Nanobody variants against an actinomycete thioredoxin family protein

An arginine projecting from a helix marked this site on the target, a thioredoxin family protein from Actinomycetes. The starting nanobody placed its CDR3 loop around that arginine, while its framework and CDR2 met the end of the same helix and a second helix nearby. All structures and binding effects described here were computed, and none was measured.

Target sequence: MRITLYTREGCHLCDDAKAVLARVERQTGEGYTEVDIAGDPDLTAEYGDRIPVVLLDGREHGYWRVEEQRLLRDLAG

Starting nanobody: QVQLVETGGGLVQPGGSLRLSCTASGFTSDKYNSNWVRQAPGKGLEWLSGIDYDGGEKSYARSVKGRFTISRDNAKNTLYLQMNSLQPDDTAVYFCVKSKDDYTSYKFEEYWGQGTQVTVSS

This is the structural model for those sequences.
Amino acid sequence: MRITLYTREGCHLCDDAKAVLARVERQTGEGYTEVDIAGDPDLTAEYGDRIPVVLLDGREHGYWRVEEQRLLRDLAG
Amino acid sequence: QVQLVETGGGLVQPGGSLRLSCTASGFTSDKYNSNWVRQAPGKGLEWLSGIDYDGGEKSYARSVKGRFTISRDNAKNTLYLQMNSLQPDDTAVYFCVKSKDDYTSYKFEEYWGQGTQVTVSS
Repeated sequence: MRITLYTREGCHLCDDAKAVLARVERQTGEGYTEVDIAGDPDLTAEYGDRIPVVLLDGREHGYWRVEEQRLLRDLAG
Repeated sequence: QVQLVETGGGLVQPGGSLRLSCTASGFTSDKYNSNWVRQAPGKGLEWLSGIDYDGGEKSYARSVKGRFTISRDNAKNTLYLQMNSLQPDDTAVYFCVKSKDDYTSYKFEEYWGQGTQVTVSS
């Protein structure tokens, strides 16, 4: 999968991001891999203050809120 | 109450053109991003184009860039897709999709039309 979402338990913005990414999947067929950062000290140190983080093709695409229209454009080429 | 209705589909020869319309009703806001999505027979959904509610920034999938043009008429609550240089692999059901996110109230809205058939055949 091209999209990765870093999340944490108890994160309202993460729930928001999942809703938007589910819509992106419905419109494009491109799903996402969710990675809970709990128990991973390296991910928590790097991303913990900016959760949720969206990666596209291994590169940070956005954080806190999904930039849906930019993501759709970047997915499509 | 909220409704999207696509029209303008039909049968067209290769190289031809069609203009699709999507008329919105029952919406109380004009703050929806608008998209065109298609589904070819036996295939998954393919996002084609979008237009932002704010500023009207337009985006296109590579497969249709240069051939398809998205536009809107806010006075008529209508979204358009002008499709030129149509080929047989553009044959699909075309859907209008509108979305609006309210992060303050945790409301994420998505509405789909029923679709209109476009068939490109000799």

Numbering is sequential along each chain and follows no antibody scheme. Every mutation was in the binder, and each variant was compared with its parent, the best design up to that point.

1. Ser59Asp put an acid in CDR2, where the serine had rested against target Arg73. With it in place, the binder was predicted to fall far short of the parent. No reliable pose emerged. An acid beside an arginine looked attractive, but the spot may have lacked the room or geometry for a carboxylate.

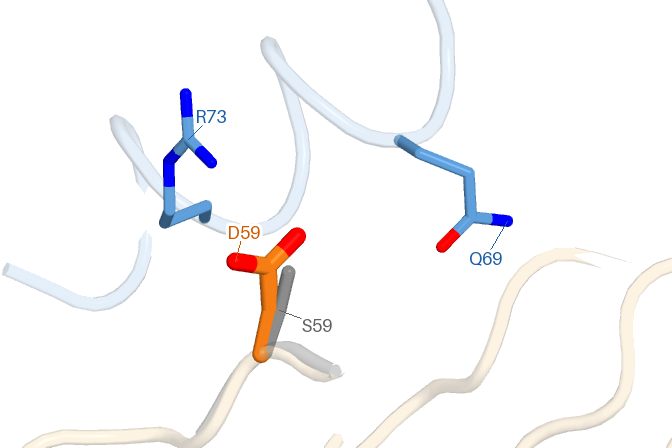
Ser59Asp is overlaid on the parent's pose, with the old side chain gray, the new one orange, and target Gln69 and Arg73 blue. The close-ups each come from a single predicted structure, whose polar contacts are dashed; the text goes by what most predictions agree on, which may be fewer bonds.

2. Asn33His/Ser99His replaced a CDR1 asparagine that grazed target Gln69 and a CDR3 serine that lay against target Arg23. Carrying both, the modelled complex appeared far less stable than the parent's. The binder could not be placed with confidence. A ring at position 99 may have crowded the arginine, though either histidine could have been responsible.

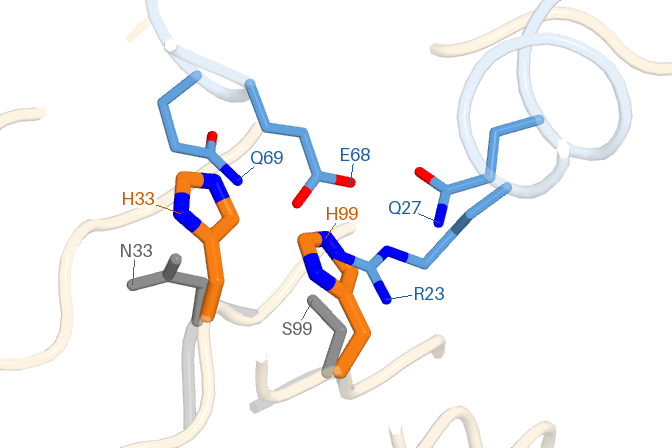
Asn33His/Ser99His is overlaid on the parent's pose near target Arg23, Gln27, Glu68 and Gln69.

3. Gly55Asp/Lys100Tyr changed one residue in CDR2 and one in CDR3, neither in consistent contact with the target. The variant showed better predicted binding and became the parent. Asp55 still had no steady partner and Tyr100 only brushed target Arg23, so the contacts did not explain the gain. Both mutations made the binder more negative, which may have suited a site rich in arginines.

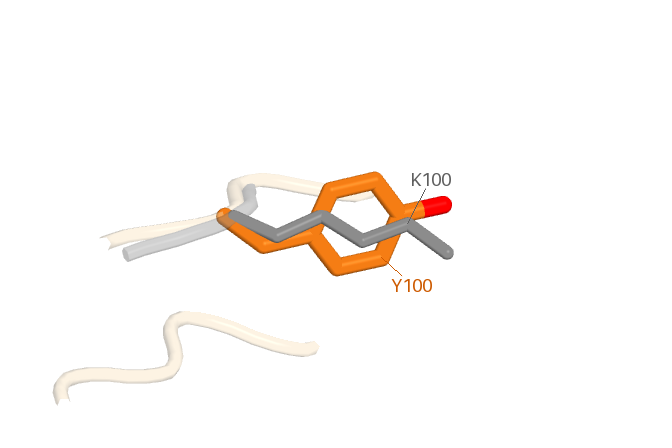
Lys100Tyr is shown with no target residue close enough to draw.

4. Asp101Leu/Glu110Thr removed two CDR3 acids. Asp101 had formed a salt bridge with target Arg23, while Glu110 had leaned on that arginine and paired with target Arg26. The variant's computed affinity was far lower than the parent's. It gave no dependable pose, plausibly because neither neutral replacement could balance an arginine's charge. The two losses were not separated.

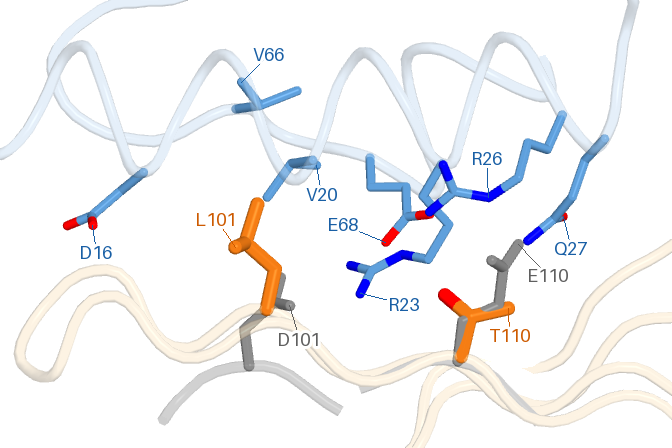
Asp101Leu/Glu110Thr is overlaid on the parent's pose among target residues including Arg23, Arg26 and Glu68.

5. Ser99Asp introduced an acid where the serine touched target Arg23. The predicted verdict was a loss. Asp99 made a salt bridge with Arg23 and a hydrogen bond to target Gln27, but it also sat near the like charge of target Glu68. Elsewhere, binder Glu109 lost its backbone hydrogen bond to Arg23, and binder Trp112 came away from Gln27. Fitting a larger, charged group here probably cost more than its new bonds returned.

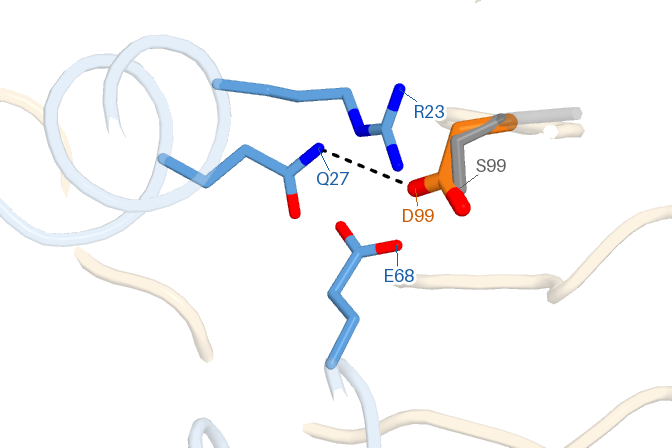
Ser99Asp is shown with target Arg23, Gln27 and Glu68.

6. Asp101Arg reversed the charge of a residue that paired with target Arg23 but also lay close to target Glu68. With the arginine in place, the binder was expected to underperform the parent by a wide margin. Its placement was uncertain. Exchanging a salt bridge for repulsion from Arg23 presumably outweighed any attraction to Glu68.

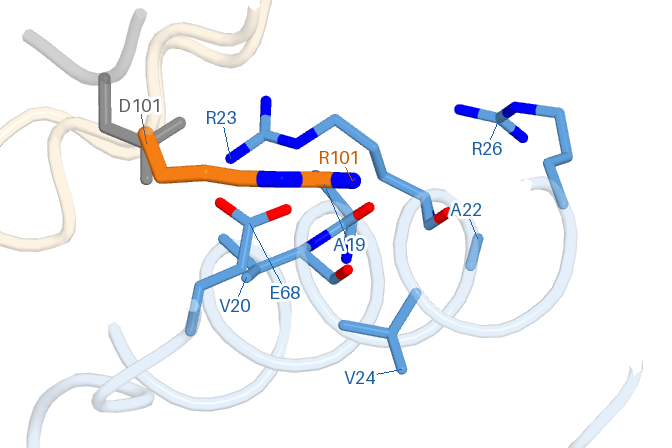
Asp101Arg is overlaid on the parent's pose among target residues including Val20, Arg23, Arg26 and Glu68.

7. Tyr106Gln replaced a CDR3 ring that only skimmed target Asp16 in the parent. Carrying the glutamine, the modelled complex appeared more stable, and this variant became the parent. Gln106 formed a hydrogen bond to Asp16, although binder Asn35 lost one to target Gln69. A flexible amide could probably aim a donor at the carboxylate more easily than the rigid ring could.

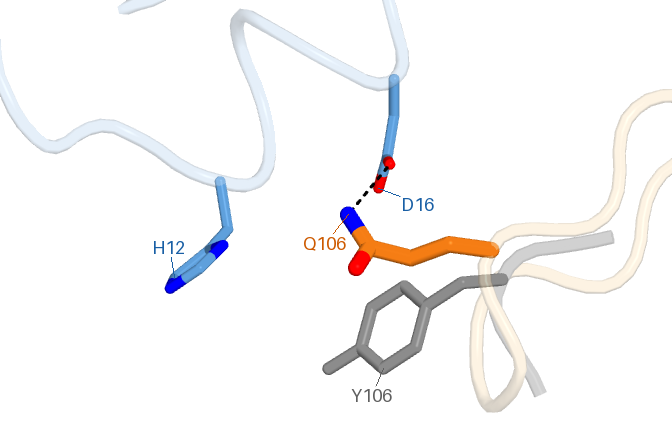
Tyr106Gln is shown with target His12 and Asp16.

8. Gln106Tyr/Phe108Tyr exchanged the glutamine bonded to target Asp16 for tyrosine and added a hydroxyl to the ring covering target Asp16, Ala19 and Val20. The variant showed far poorer predicted binding. No trustworthy pose was obtained. Giving up the glutamine's bond probably hurt, and a hydroxyl may have suited the largely nonpolar patch poorly, but the effect of Phe108Tyr was not isolated.

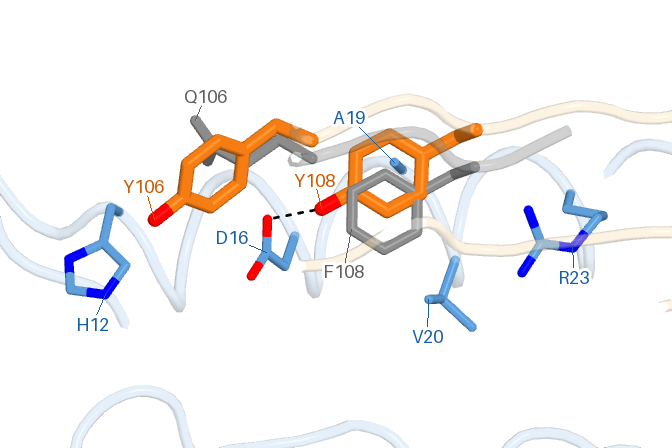
Gln106Tyr/Phe108Tyr is shown with target His12, Asp16, Ala19, Val20 and Arg23.

9. Tyr103Asp/Glu110Trp altered a CDR3 tyrosine lying against target Asp16 and Arg65, along with the glutamate that touched target Arg23 and paired with Arg26. Computed affinity fell far below the parent's. Without a settled pose, the cause could only be inferred: Asp103 may have been repelled by Asp16, and Trp110 put uncharged bulk where a salt bridge had been.

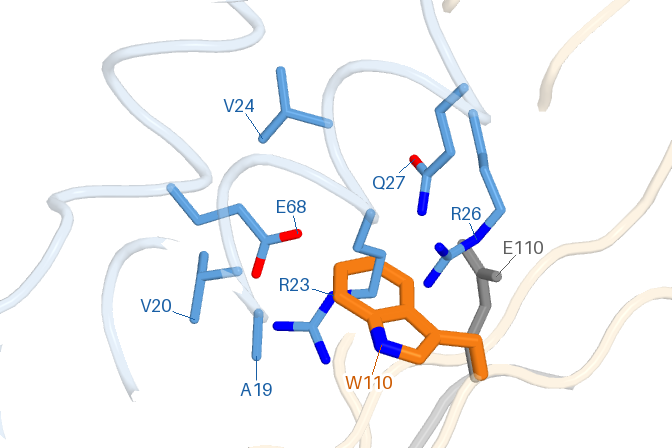
Glu110Trp is overlaid on the parent's pose among target residues including Arg23, Arg26 and Gln27.

10. Asn35Gln lengthened a CDR1 side chain that lightly touched target Gln27, Gln69 and Leu72. The predicted verdict was a heavy loss. The complex could not be modelled with confidence. Since the amide was retained, the extra methylene was the likely problem, perhaps because there was little room where the binder met both helices.

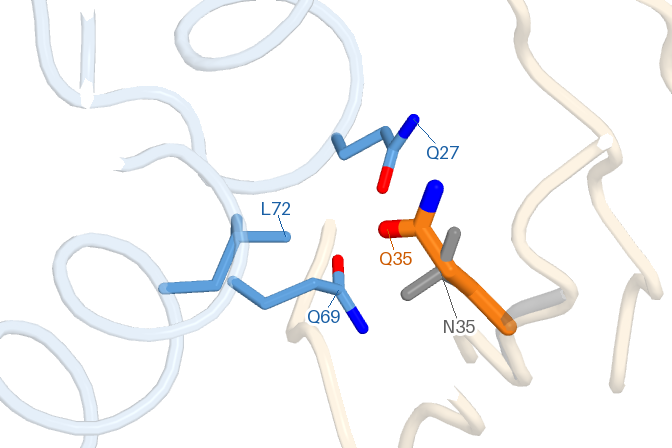
Asn35Gln is overlaid on the parent's pose near target Gln27, Gln69 and Leu72.

11. Phe108Trp/Glu110Phe enlarged the ring over target Asp16, Ala19 and Val20 and replaced the acid paired with target Arg26. With both in place, the binder was predicted to do far worse than the parent. No clear binding mode emerged. The indole may have been too large for its patch, or the missing salt bridge may have accounted for the drop.

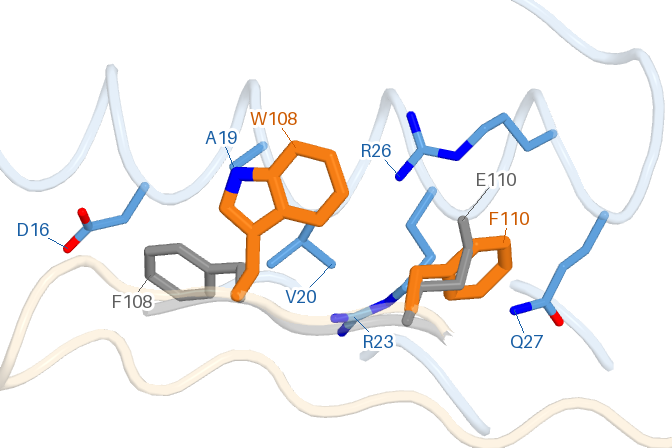
Phe108Trp/Glu110Phe is overlaid on the parent's pose among target residues including Ala19, Val20, Arg23 and Arg26.

12. Ser99Arg/Glu109Ala changed two neighbors of target Arg23: the serine lay against it, and the glutamate held it through a backbone hydrogen bond. Carrying this pair, the modelled complex appeared much less stable than the parent's. Its geometry was unresolved. Alanine could in principle have kept a backbone bond, so a long cation beside Arg23 was the more obvious suspect, though it was not tested alone.

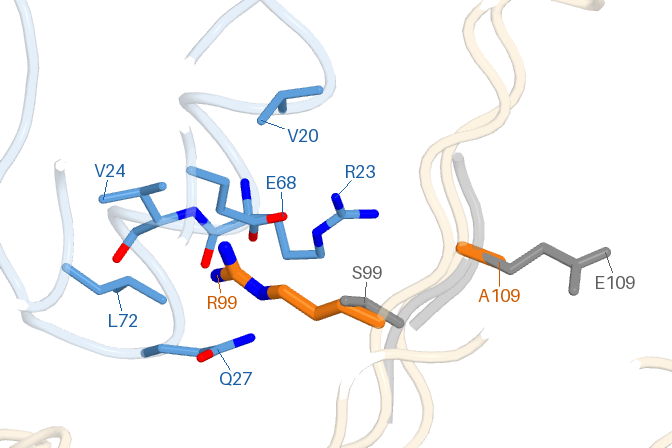
Ser99Arg/Glu109Ala is overlaid on the parent's pose among target residues including Arg23, Gln27 and Glu68.

13. Glu109Pro placed a proline at the residue that made the backbone hydrogen bond to target Arg23. The variant showed much poorer predicted binding. It had no convincing pose. Proline, with its restricted backbone angles and no amide hydrogen, may have distorted the stretch of CDR3 that presented Phe108 and Glu110 to the target.

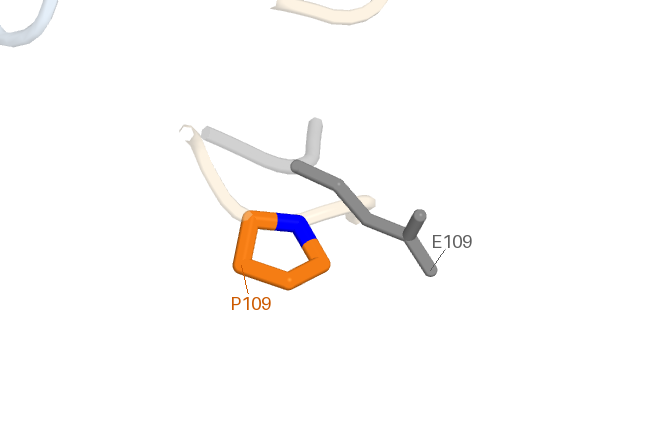
Glu109Pro is overlaid on the parent's pose, with no target residue close enough to draw.

14. Ile51Thr/Tyr103Leu changed a CDR2 residue that grazed target Gln69 and the tyrosine resting on target Asp16 and Arg65. Predicted affinity was higher, and the variant became the parent. Thr51 still only grazed Gln69, while Leu103 kept the Arg65 contact alone. Binder Asn33 lost its packing against Gln69, and binder Glu109 its backbone bond to target Arg23. These contacts did not explain the gain, and neither mutation could be credited separately.

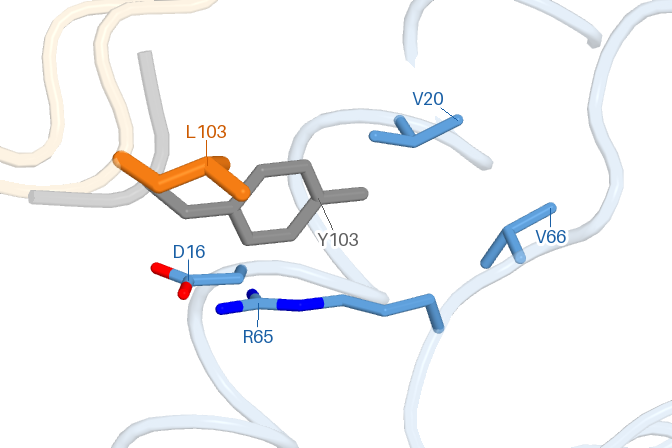
Tyr103Leu is shown with target Asp16, Val20, Arg65 and Val66.

15. Ser59Glu/Glu110Ser replaced a serine that now hydrogen-bonded to target Gln69 as well as touching Arg73, together with the acid paired with target Arg26. The computed verdict was a large loss. No pose could be trusted. The result echoed the earlier acid at position 59 and the earlier removals of Glu110, so either change might have been enough.

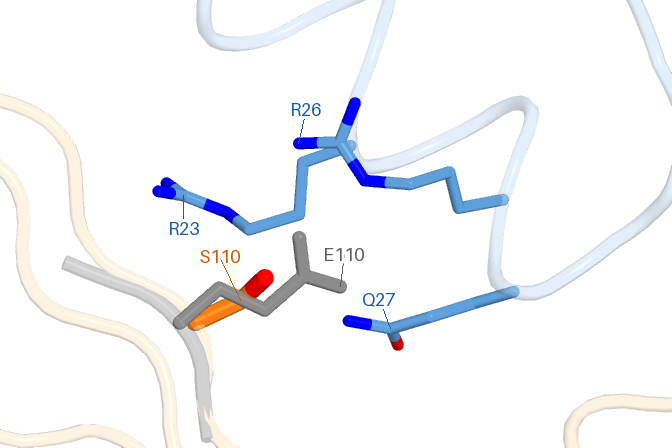
Glu110Ser is overlaid on the parent's pose near target Arg23, Arg26 and Gln27.

16. Gln106Tyr, this time alone, replaced the glutamine hydrogen-bonded to target Asp16. With the tyrosine back, the binder was predicted to trail the parent badly. The ring made only glancing contact with target His12, Asp15 and Asp16. Binder Trp47 lost its backbone bond to target Gln27, while binder Glu110 gained a hydrogen bond to Gln27 and stopped packing against target Arg26. This suggested that the glutamine helped to seat the wider interface.

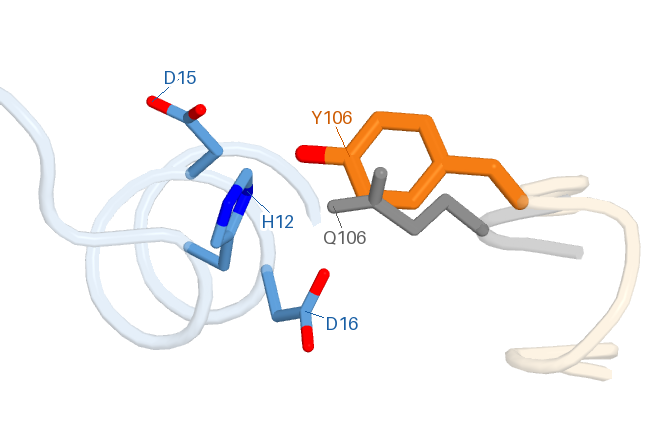
Gln106Tyr is shown with target His12, Asp15 and Asp16.

17. Thr51Ser removed a methyl group from a residue in marginal contact with target Gln69. Carrying the serine, the modelled complex appeared far less stable than the parent's. Ser51 touched Gln69 just as lightly, so the contacts offered no explanation. The branching shared by isoleucine and threonine may have supported the shape of CDR2.

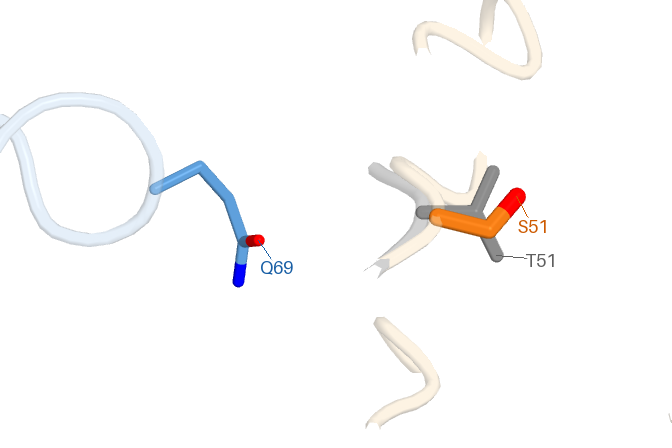
Thr51Ser is shown with target Gln69.

The best design overall was variant 14, which carried Ile51Thr/Gly55Asp/Lys100Tyr/Tyr103Leu/Tyr106Gln. It was predicted to bind far better than the starting nanobody, and its interface was modelled with confidence.

Final nanobody: QVQLVETGGGLVQPGGSLRLSCTASGFTSDKYNSNWVRQAPGKGLEWLSGTDYDDGEKSYARSVKGRFTISRDNAKNTLYLQMNSLQPDDTAVYFCVKSYDDLTSQKFEEYWGQGTQVTVSS

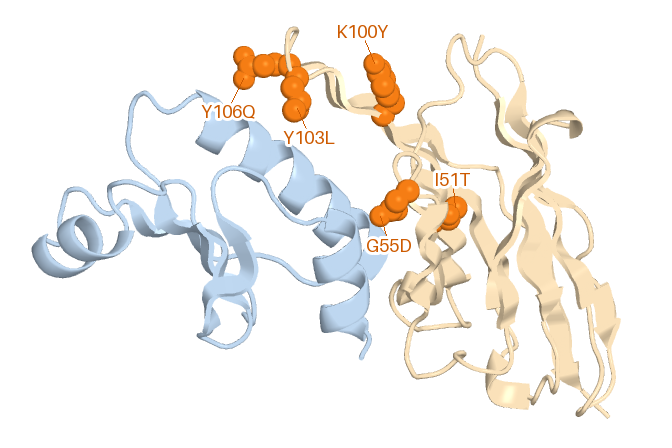
The whole final complex is shown with the target pale blue, the binder pale orange and the side chains that differ from the start as orange spheres.

The predictions favored a binder that met target Arg23 and Arg26 with acids at positions 101 and 110, although Glu110 was only ever changed alongside another residue. They also favored a small, neutral serine at 99 beside target Arg23 and at 59 beside target Gln69 and Arg73, and a glutamine at 106 to bond with target Asp16. Nonpolar contact came from binder Phe108 over target Ala19 and Val20, and from binder Leu103 against target Arg65. Framework residues Val37, Trp47 and Trp112 gathered around target Gln27, and binder Arg62 held the target's C-terminal end, but none of these was varied.

The predictions went against acids at 59 or 99 despite the neighboring arginines, and against arginine at 101, tyrosine at 106, proline at 109, a longer amide at 35 and an unbranched serine at 51. Every pair of mutations that enlarged Phe108 or removed Glu110 was also strongly disfavored.